# Reading a minibinder interface on a DUF503 protein

The target is a DUF503 domain-containing protein from Eubacteriales. Its binding site spans strands, neighbouring loops and part of a helix.

Target sequence: MTTLSARLTFYIPYSVSLKDKRQVCRSLVEKTRNRFNVSIAEVDTQDAHKTLTLGIAVVSGDTAHAQRSLNQIIRFMEEHAEAELIDIEEGA

Starting minibinder, 77 residues: SEQEYRLLVPFLRRFLADPENAEAFRRAGLPIPFDPRARINDNEAYRLAKEQGFTLEQIEAYVRFGLEVRRARRAAR

The binder meets this surface with helices 1 and 4. Its Leu8 and Val63 lie against target Tyr11 and its Phe11 against target Ile86, with salt bridges around them. All structures and outcomes here come from computation, with no laboratory measurement behind them.

## Helix 1 and the target loop

What happens when the starting binder takes the replacements Gln3Thr, Glu4Asp and Gln52Lys?

Prediction: Together they are expected to improve binding. Thr3 keeps the contact with target Thr45, adds Ala48 and hydrogen-bonds to Asp47. Where Glu4 only grazed the target, Asp4 hydrogen-bonds to the backbone of Lys50 and Thr51 and to the Thr51 side chain. Position 52 stays off the interface. The shorter polar side chains probably fit the loop more closely, and this becomes the working design.

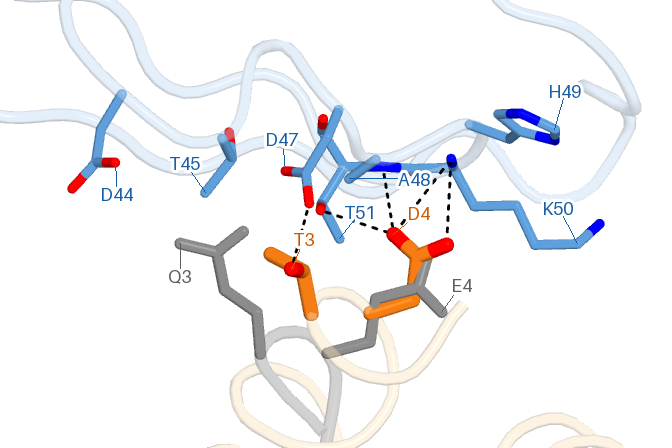
Glu4Asp and Gln3Thr, old side chains gray and new ones orange, with target Thr45, Asp47, Lys50 and Thr51 in blue. Here and below, any dashes link polar atoms that lie close in one sampled model; some don't hold up in repeat predictions, and the text doesn't count them.

How does it respond to Phe15Val, Leu48Ala and Glu60Asp?

Prediction: Computed affinity decreases sharply, and no reliable complex emerges. Binder Glu60 had bonded to target Tyr11 and Lys50, which a shorter aspartate may struggle to reach. Binder Phe15 and Leu48 had no lasting target contact but might support the fold. The working design stands.

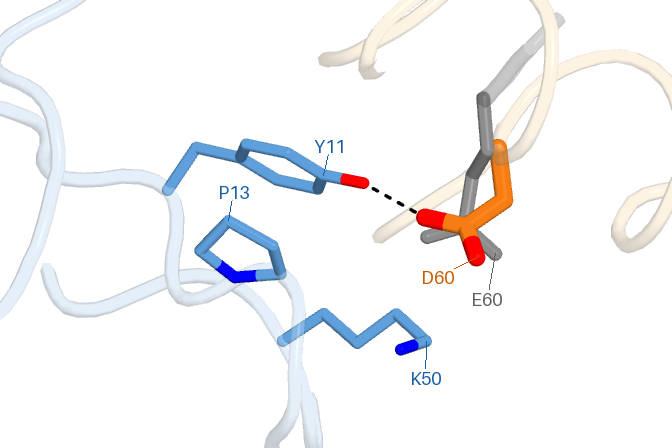
Glu60Asp beside target Tyr11, Pro13 and Lys50.

What about Leu7Ala, Val9Met and Arg64Gln?

Prediction: This set is predicted to be beneficial. Ala7 gives up target Thr45 but still touches Thr51, which binder Leu8 now reaches too. Position 64 trades target Pro13 for a hydrogen bond to Tyr11, binder Leu67 gains target Ile86, and position 9 remains without a partner. A small residue at 7 may let the helix settle closer, though its effect is not isolated. All three join the working design.

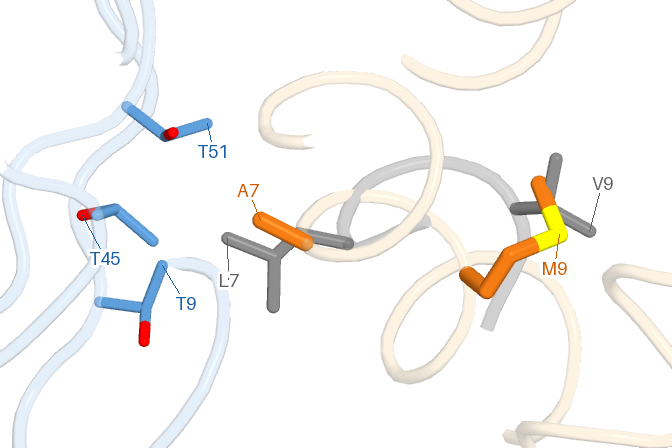
Leu7Ala and Val9Met with target Thr9, Thr45 and Thr51.

## Charged contacts along helix 4

Where do Asp4Glu, Glu60Ile and Arg74Gln lead?

Prediction: They are expected to impair binding severely, and are dropped. Glu4 preserves the loop hydrogen bonds. Ile60, however, can form neither the hydrogen bond to target Tyr11 nor the salt bridge to Lys50, and Gln74 lets go of target Glu78. The lost polar pairings plausibly contribute.

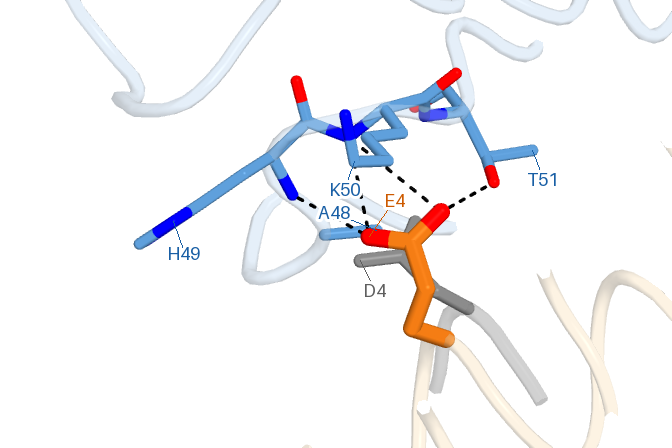
Asp4Glu beside target Ala48, His49, Lys50 and Thr51.

And if the replacements are Ala7Ser, Gln64Trp and Arg70Leu?

Prediction: The modelled effect is highly damaging, so none is kept. Ser7 adds a hydrogen bond to target Thr51, while Trp64 leaves target Tyr11 for Pro13 and Glu84. Leu70 loses arginine's bonds to target Glu84 and the Leu85 backbone, and binder Arg74 loses its salt bridge too. A hydrocarbon side chain seems poorly matched to this acidic patch.

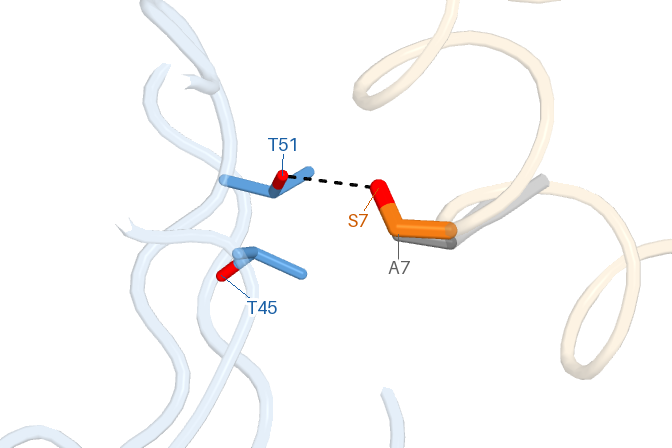
Ala7Ser with target Thr45 and Thr51.

What follows from Met9Lys, Arg70Glu and Arg77Gln?

Prediction: Expected affinity decreases steeply, with no dependable placement of the binder. Of these positions, only 70 had held the target steadily. Glutamate there would face target Glu84, so charge repulsion is a reasonable suspect. The working design is unchanged.

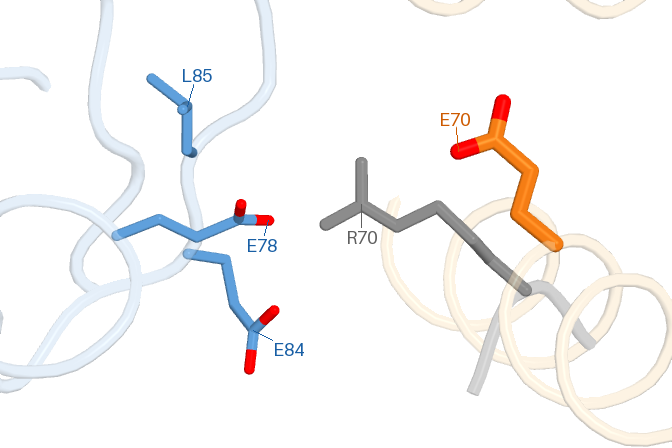
Arg70Glu near target Glu78, Leu85 and Glu84.

## The surface around target Thr51 and Tyr11

How do Ala7Val and Leu8Phe fare?

Prediction: The pair is predicted to be deleterious and is set aside. Val7 extends beyond target Thr51 to Thr9 and Ile86, while Phe8 keeps target Tyr11 but loses Thr51. Binder Asp4 also loses a backbone hydrogen bond to target His49. The added bulk may nudge helix 1 away from the loop.

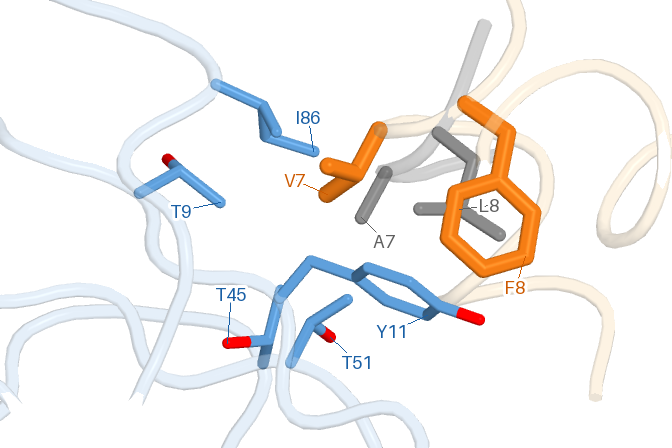
Ala7Val and Leu8Phe among target Thr9, Tyr11, Thr51 and Ile86.

What would you expect of Leu8Val with Gln64Phe?

Prediction: A large decrease in computed affinity rules this design out. Val8 retains target Tyr11 and swaps Thr51 for Ile86. Phe64 loses glutamine's hydrogen bond to target Tyr11 and merely brushes Pro13. Binder Glu60, though unaltered, loses its bonds to target Tyr11 and Lys50, suggesting that the disturbance spreads to neighbours.

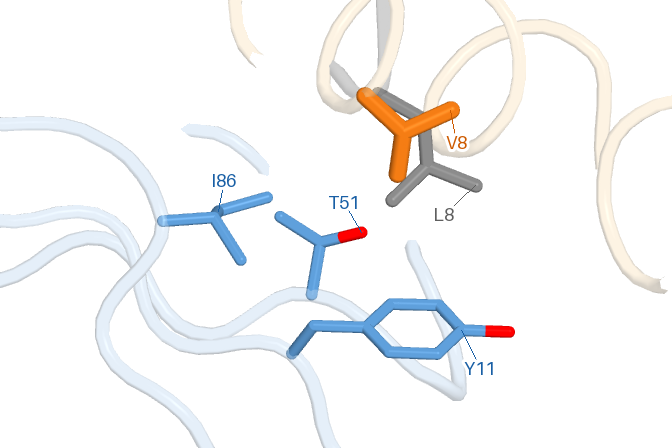
Leu8Val with target Tyr11, Thr51 and Ile86.

What do Ala7Trp, Val63Met and Arg74His do?

Prediction: They are predicted to impair binding greatly and are discarded. The old residues met target Thr51, Tyr11 and Glu78, respectively; the new arrangement is too uncertain to read. Tryptophan may simply be too large for alanine's space.

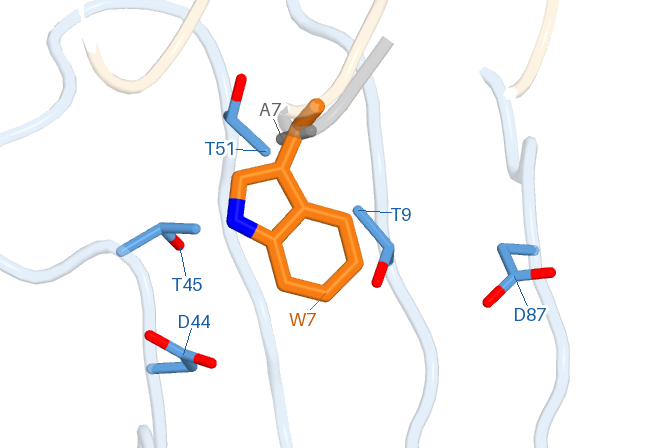
Ala7Trp near target Thr9, Thr45 and Thr51.

How about Ser1Gly, Pro10Gly and Arg74Tyr?

Prediction: These are expected to be neutral, and the working design stays. The glycines give up only glancing contacts with target Ala48 and Asp87. Tyr74 loses the salt bridge to target Glu78 and binder Gln64 leaves target Tyr11, while binder Arg14 settles against target Asp87. The Arg74 bridge thus appears dispensable, at least in this setting.

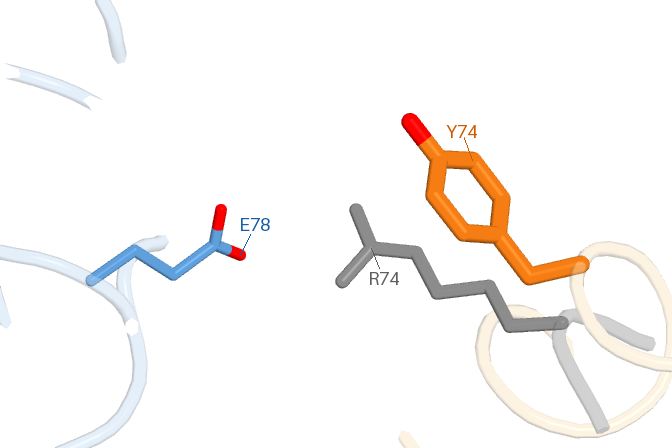
Arg74Tyr beside target Glu78.

## The target loop and the Ile86 patch

What comes of Asp4Trp, Glu60Leu and Arg74Tyr?

Prediction: The combination is computed to be very damaging, gives no trustworthy complex, and is not adopted. Since Arg74Tyr was tolerated in the previous design, suspicion falls on the two lost carboxylates, which had bonded to the target loop and Tyr11.

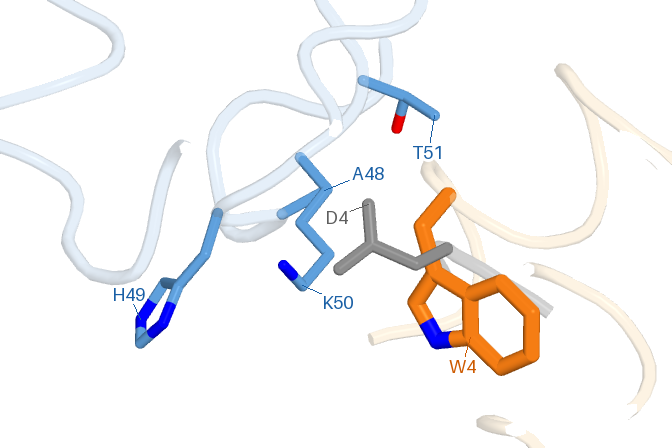
Asp4Trp laid onto the working design's pose, with target Ala48, His49, Lys50 and Thr51.

Which way do Asp4Phe, Phe11Ile and Arg70Met move things?

Prediction: Modelled affinity decreases greatly, leaving the binder's position unresolved. The old residues held the target's loop, Ile86 and Glu84, respectively. Phenylalanine and methionine cannot reproduce the polar bonds at 4 and 70, a likely cost, and nothing carries forward.

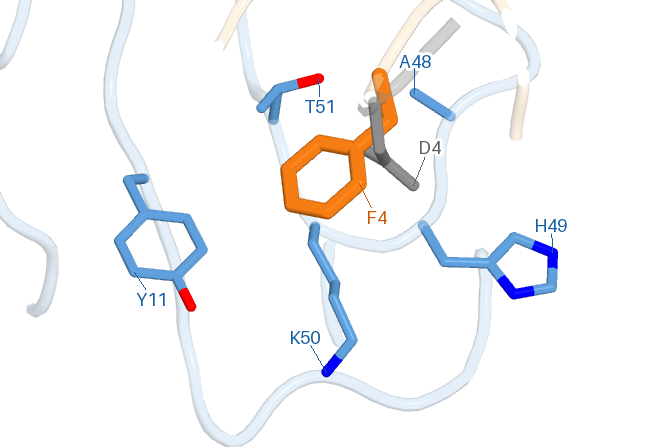
Asp4Phe overlaid on the working design's pose, near target His49, Lys50 and Thr51.

What is the effect of Ala7Leu, Phe11Leu and Leu67Ala?

Prediction: It is expected to be strongly deleterious, with no clear binding geometry. Binder Phe11 and Leu67 had both covered target Ile86. Shrinking them while enlarging position 7 may spoil the nonpolar fit, and the working design keeps its residues.

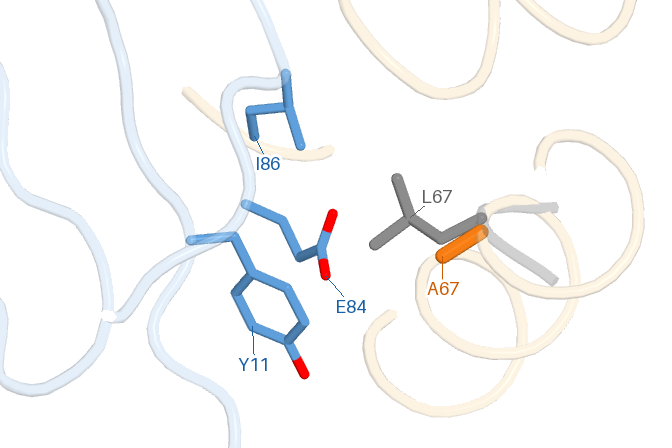
Leu67Ala placed on the working design's pose, with target Tyr11, Glu84 and Ile86.

And Leu67Thr paired with Arg74Leu?

Prediction: Binding is predicted to be heavily impaired, so both are left behind. Leu67 had spanned target Tyr11, Glu84 and Ile86, whereas Thr67 reaches only Glu84. Leu74 loses target Glu78, but that loss was tolerated earlier, which points toward the smaller, more polar residue at 67.

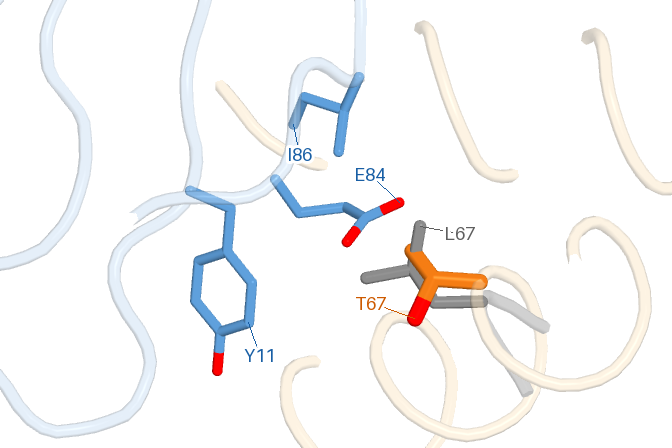
Leu67Thr beside target Tyr11, Glu84 and Ile86.

How does a design with Thr3Asn and Leu67His compare?

Prediction: Its computed affinity decreases markedly, and it is rejected. No new contacts can be assigned with confidence. Polar histidine may suit target Tyr11 and Ile86 less well than leucine, while asparagine may lose threonine's fit against target Thr45 and Ala48.

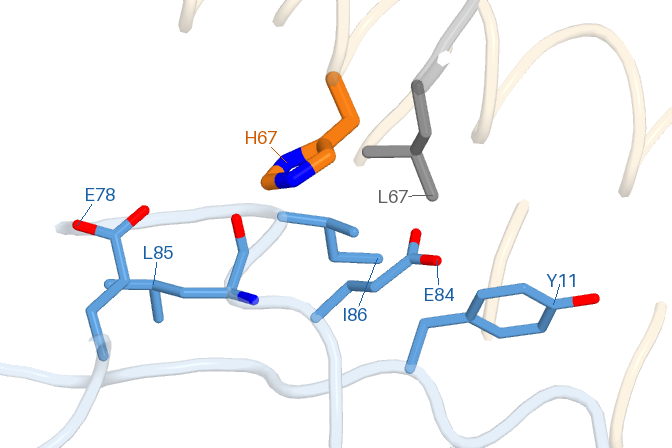
Leu67His among target Tyr11, Glu84, Leu85 and Ile86.

## Helix 1 from target Asp47 to Asp87

What happens with Thr3Ser and Asp4Glu?

Prediction: They are expected to be damaging and are not retained. Ser3 still bonds to target Asp47 but, lacking threonine's methyl group, no longer touches Thr45 or Ala48. Of its hydrogen bonds, position 4 keeps only the one to the target Lys50 backbone, and binder Glu60 loses target Tyr11. Shape appears to matter even when the functional groups are conserved.

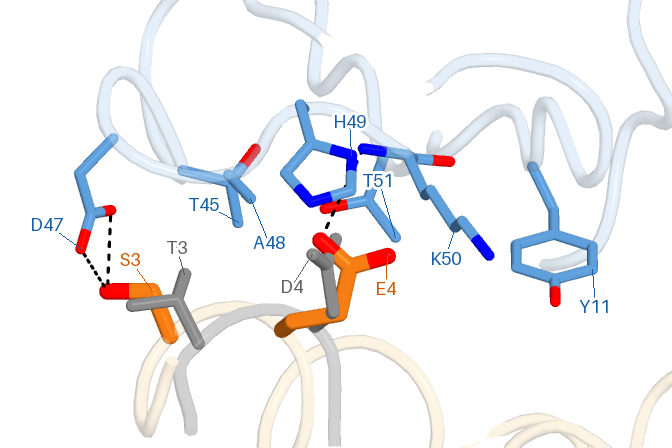
Asp4Glu and Thr3Ser with target Thr45, Asp47, Ala48, Lys50 and Thr51.

What do you make of Thr3Asn, Pro10Arg and Glu60Tyr?

Prediction: Modelled affinity decreases, and the working design holds. Arg10 gains a salt bridge to target Asp87, but Asn3 keeps only its bond to target Asp47. Tyr60 rests on target Lys50 without a salt bridge and loses Tyr11, while binder Leu67 leaves target Ile86. The new charge pair apparently cannot offset these losses.

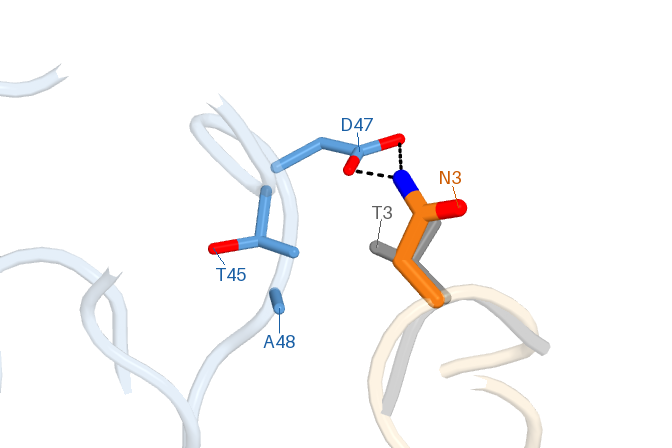
Thr3Asn beside target Thr45, Asp47 and Ala48.

Where do Pro10Gly and Arg77Gln take the design?

Prediction: The pair is predicted to be advantageous and enters the working design. Pro10 had only skimmed target Asp87, and neither new residue has a steady partner. Elsewhere, binder Arg14 gains contact with target Asp87 and a bond to the Ile86 backbone, and binder Arg70 adds a salt bridge to target Glu78. Binder Leu8 and Gln64 release target Thr51 and Tyr11, respectively. Removing proline might relax helix 1, but Pro10Gly also appeared in a neutral design, and the contacts do not settle the cause.

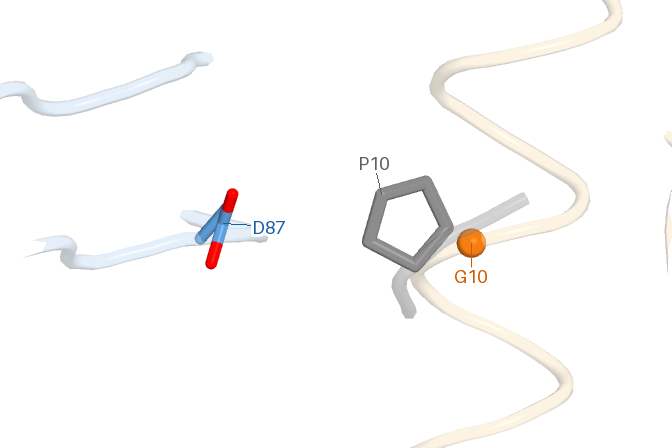
Pro10Gly near target Asp87.

How does the working design respond to Asp4Asn, Leu8Val and Phe11Tyr?

Prediction: These replacements are expected to impair binding severely, and none is carried forward. The old residues met the target's loop, Tyr11 and Ile86, respectively, but the new complex is too uncertain to show what takes the place of those contacts. Asparagine lacks aspartate's charge and may accept the loop's hydrogen bonds less well, valine is shorter than leucine, and tyrosine would bring a hydroxyl near nonpolar target Ile86. Any of the three could contribute.

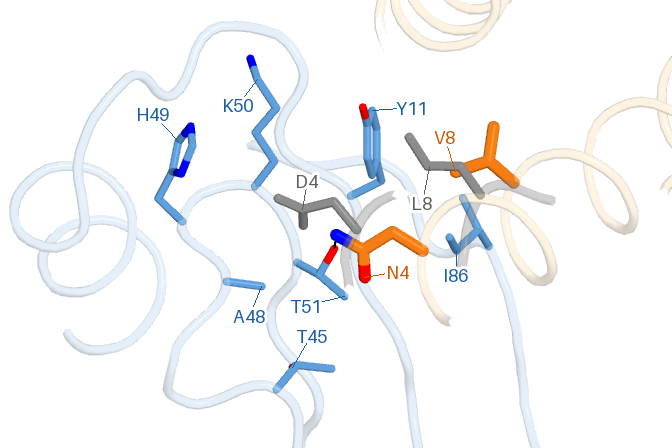
Asp4Asn and Leu8Val with target Tyr11, His49, Lys50, Thr51 and Ile86.

## The whole interface

The working design, last changed by Pro10Gly and Arg77Gln, is the best overall, with predicted binding far better than at the start. It carries Gln3Thr, Glu4Asp, Leu7Ala, Val9Met, Pro10Gly, Gln52Lys, Arg64Gln and Arg77Gln.

Final sequence: SETDYRALMGFLRRFLADPENAEAFRRAGLPIPFDPRARINDNEAYRLAKEKGFTLEQIEAYVQFGLEVRRARRAAQ

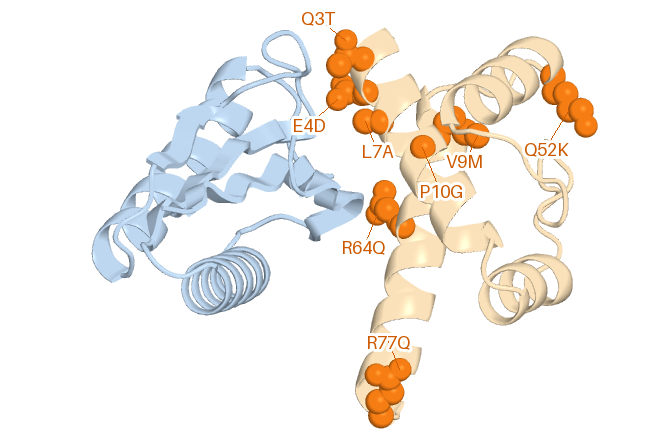
The final complex, target pale blue and binder pale orange, with side chains that differ from the start as orange spheres.

What, then, does this target want? Because replacements came in groups, the preference at each position is an inference. At the target's loop, the predictions favor compact polar residues: binder Thr3 against target Thr45, Asp47 and Ala48, and binder Asp4 bonding to the target backbone from His49 to Thr51. Beside them, they favor a small alanine at binder position 7.

Over target Tyr11 and Ile86, they favor the nonpolar surface formed by binder Leu8, Phe11, Val63 and Leu67. Complementary charges surround it: binder Glu60 pairs with target Lys50 and hydrogen-bonds to Tyr11, binder Arg14 meets target Asp87, and binder Arg70 engages target Glu78, Glu84 and the Leu85 backbone. Binder Arg71 and Arg74 add bridges to that acidic patch, though Arg74 appears replaceable.

The predictions argue against bulky residues at binder positions 4 and 7, reshaping 8 or 11, a small or polar residue at 67, shortening or neutralizing Glu60, and removing the positive charge at 70.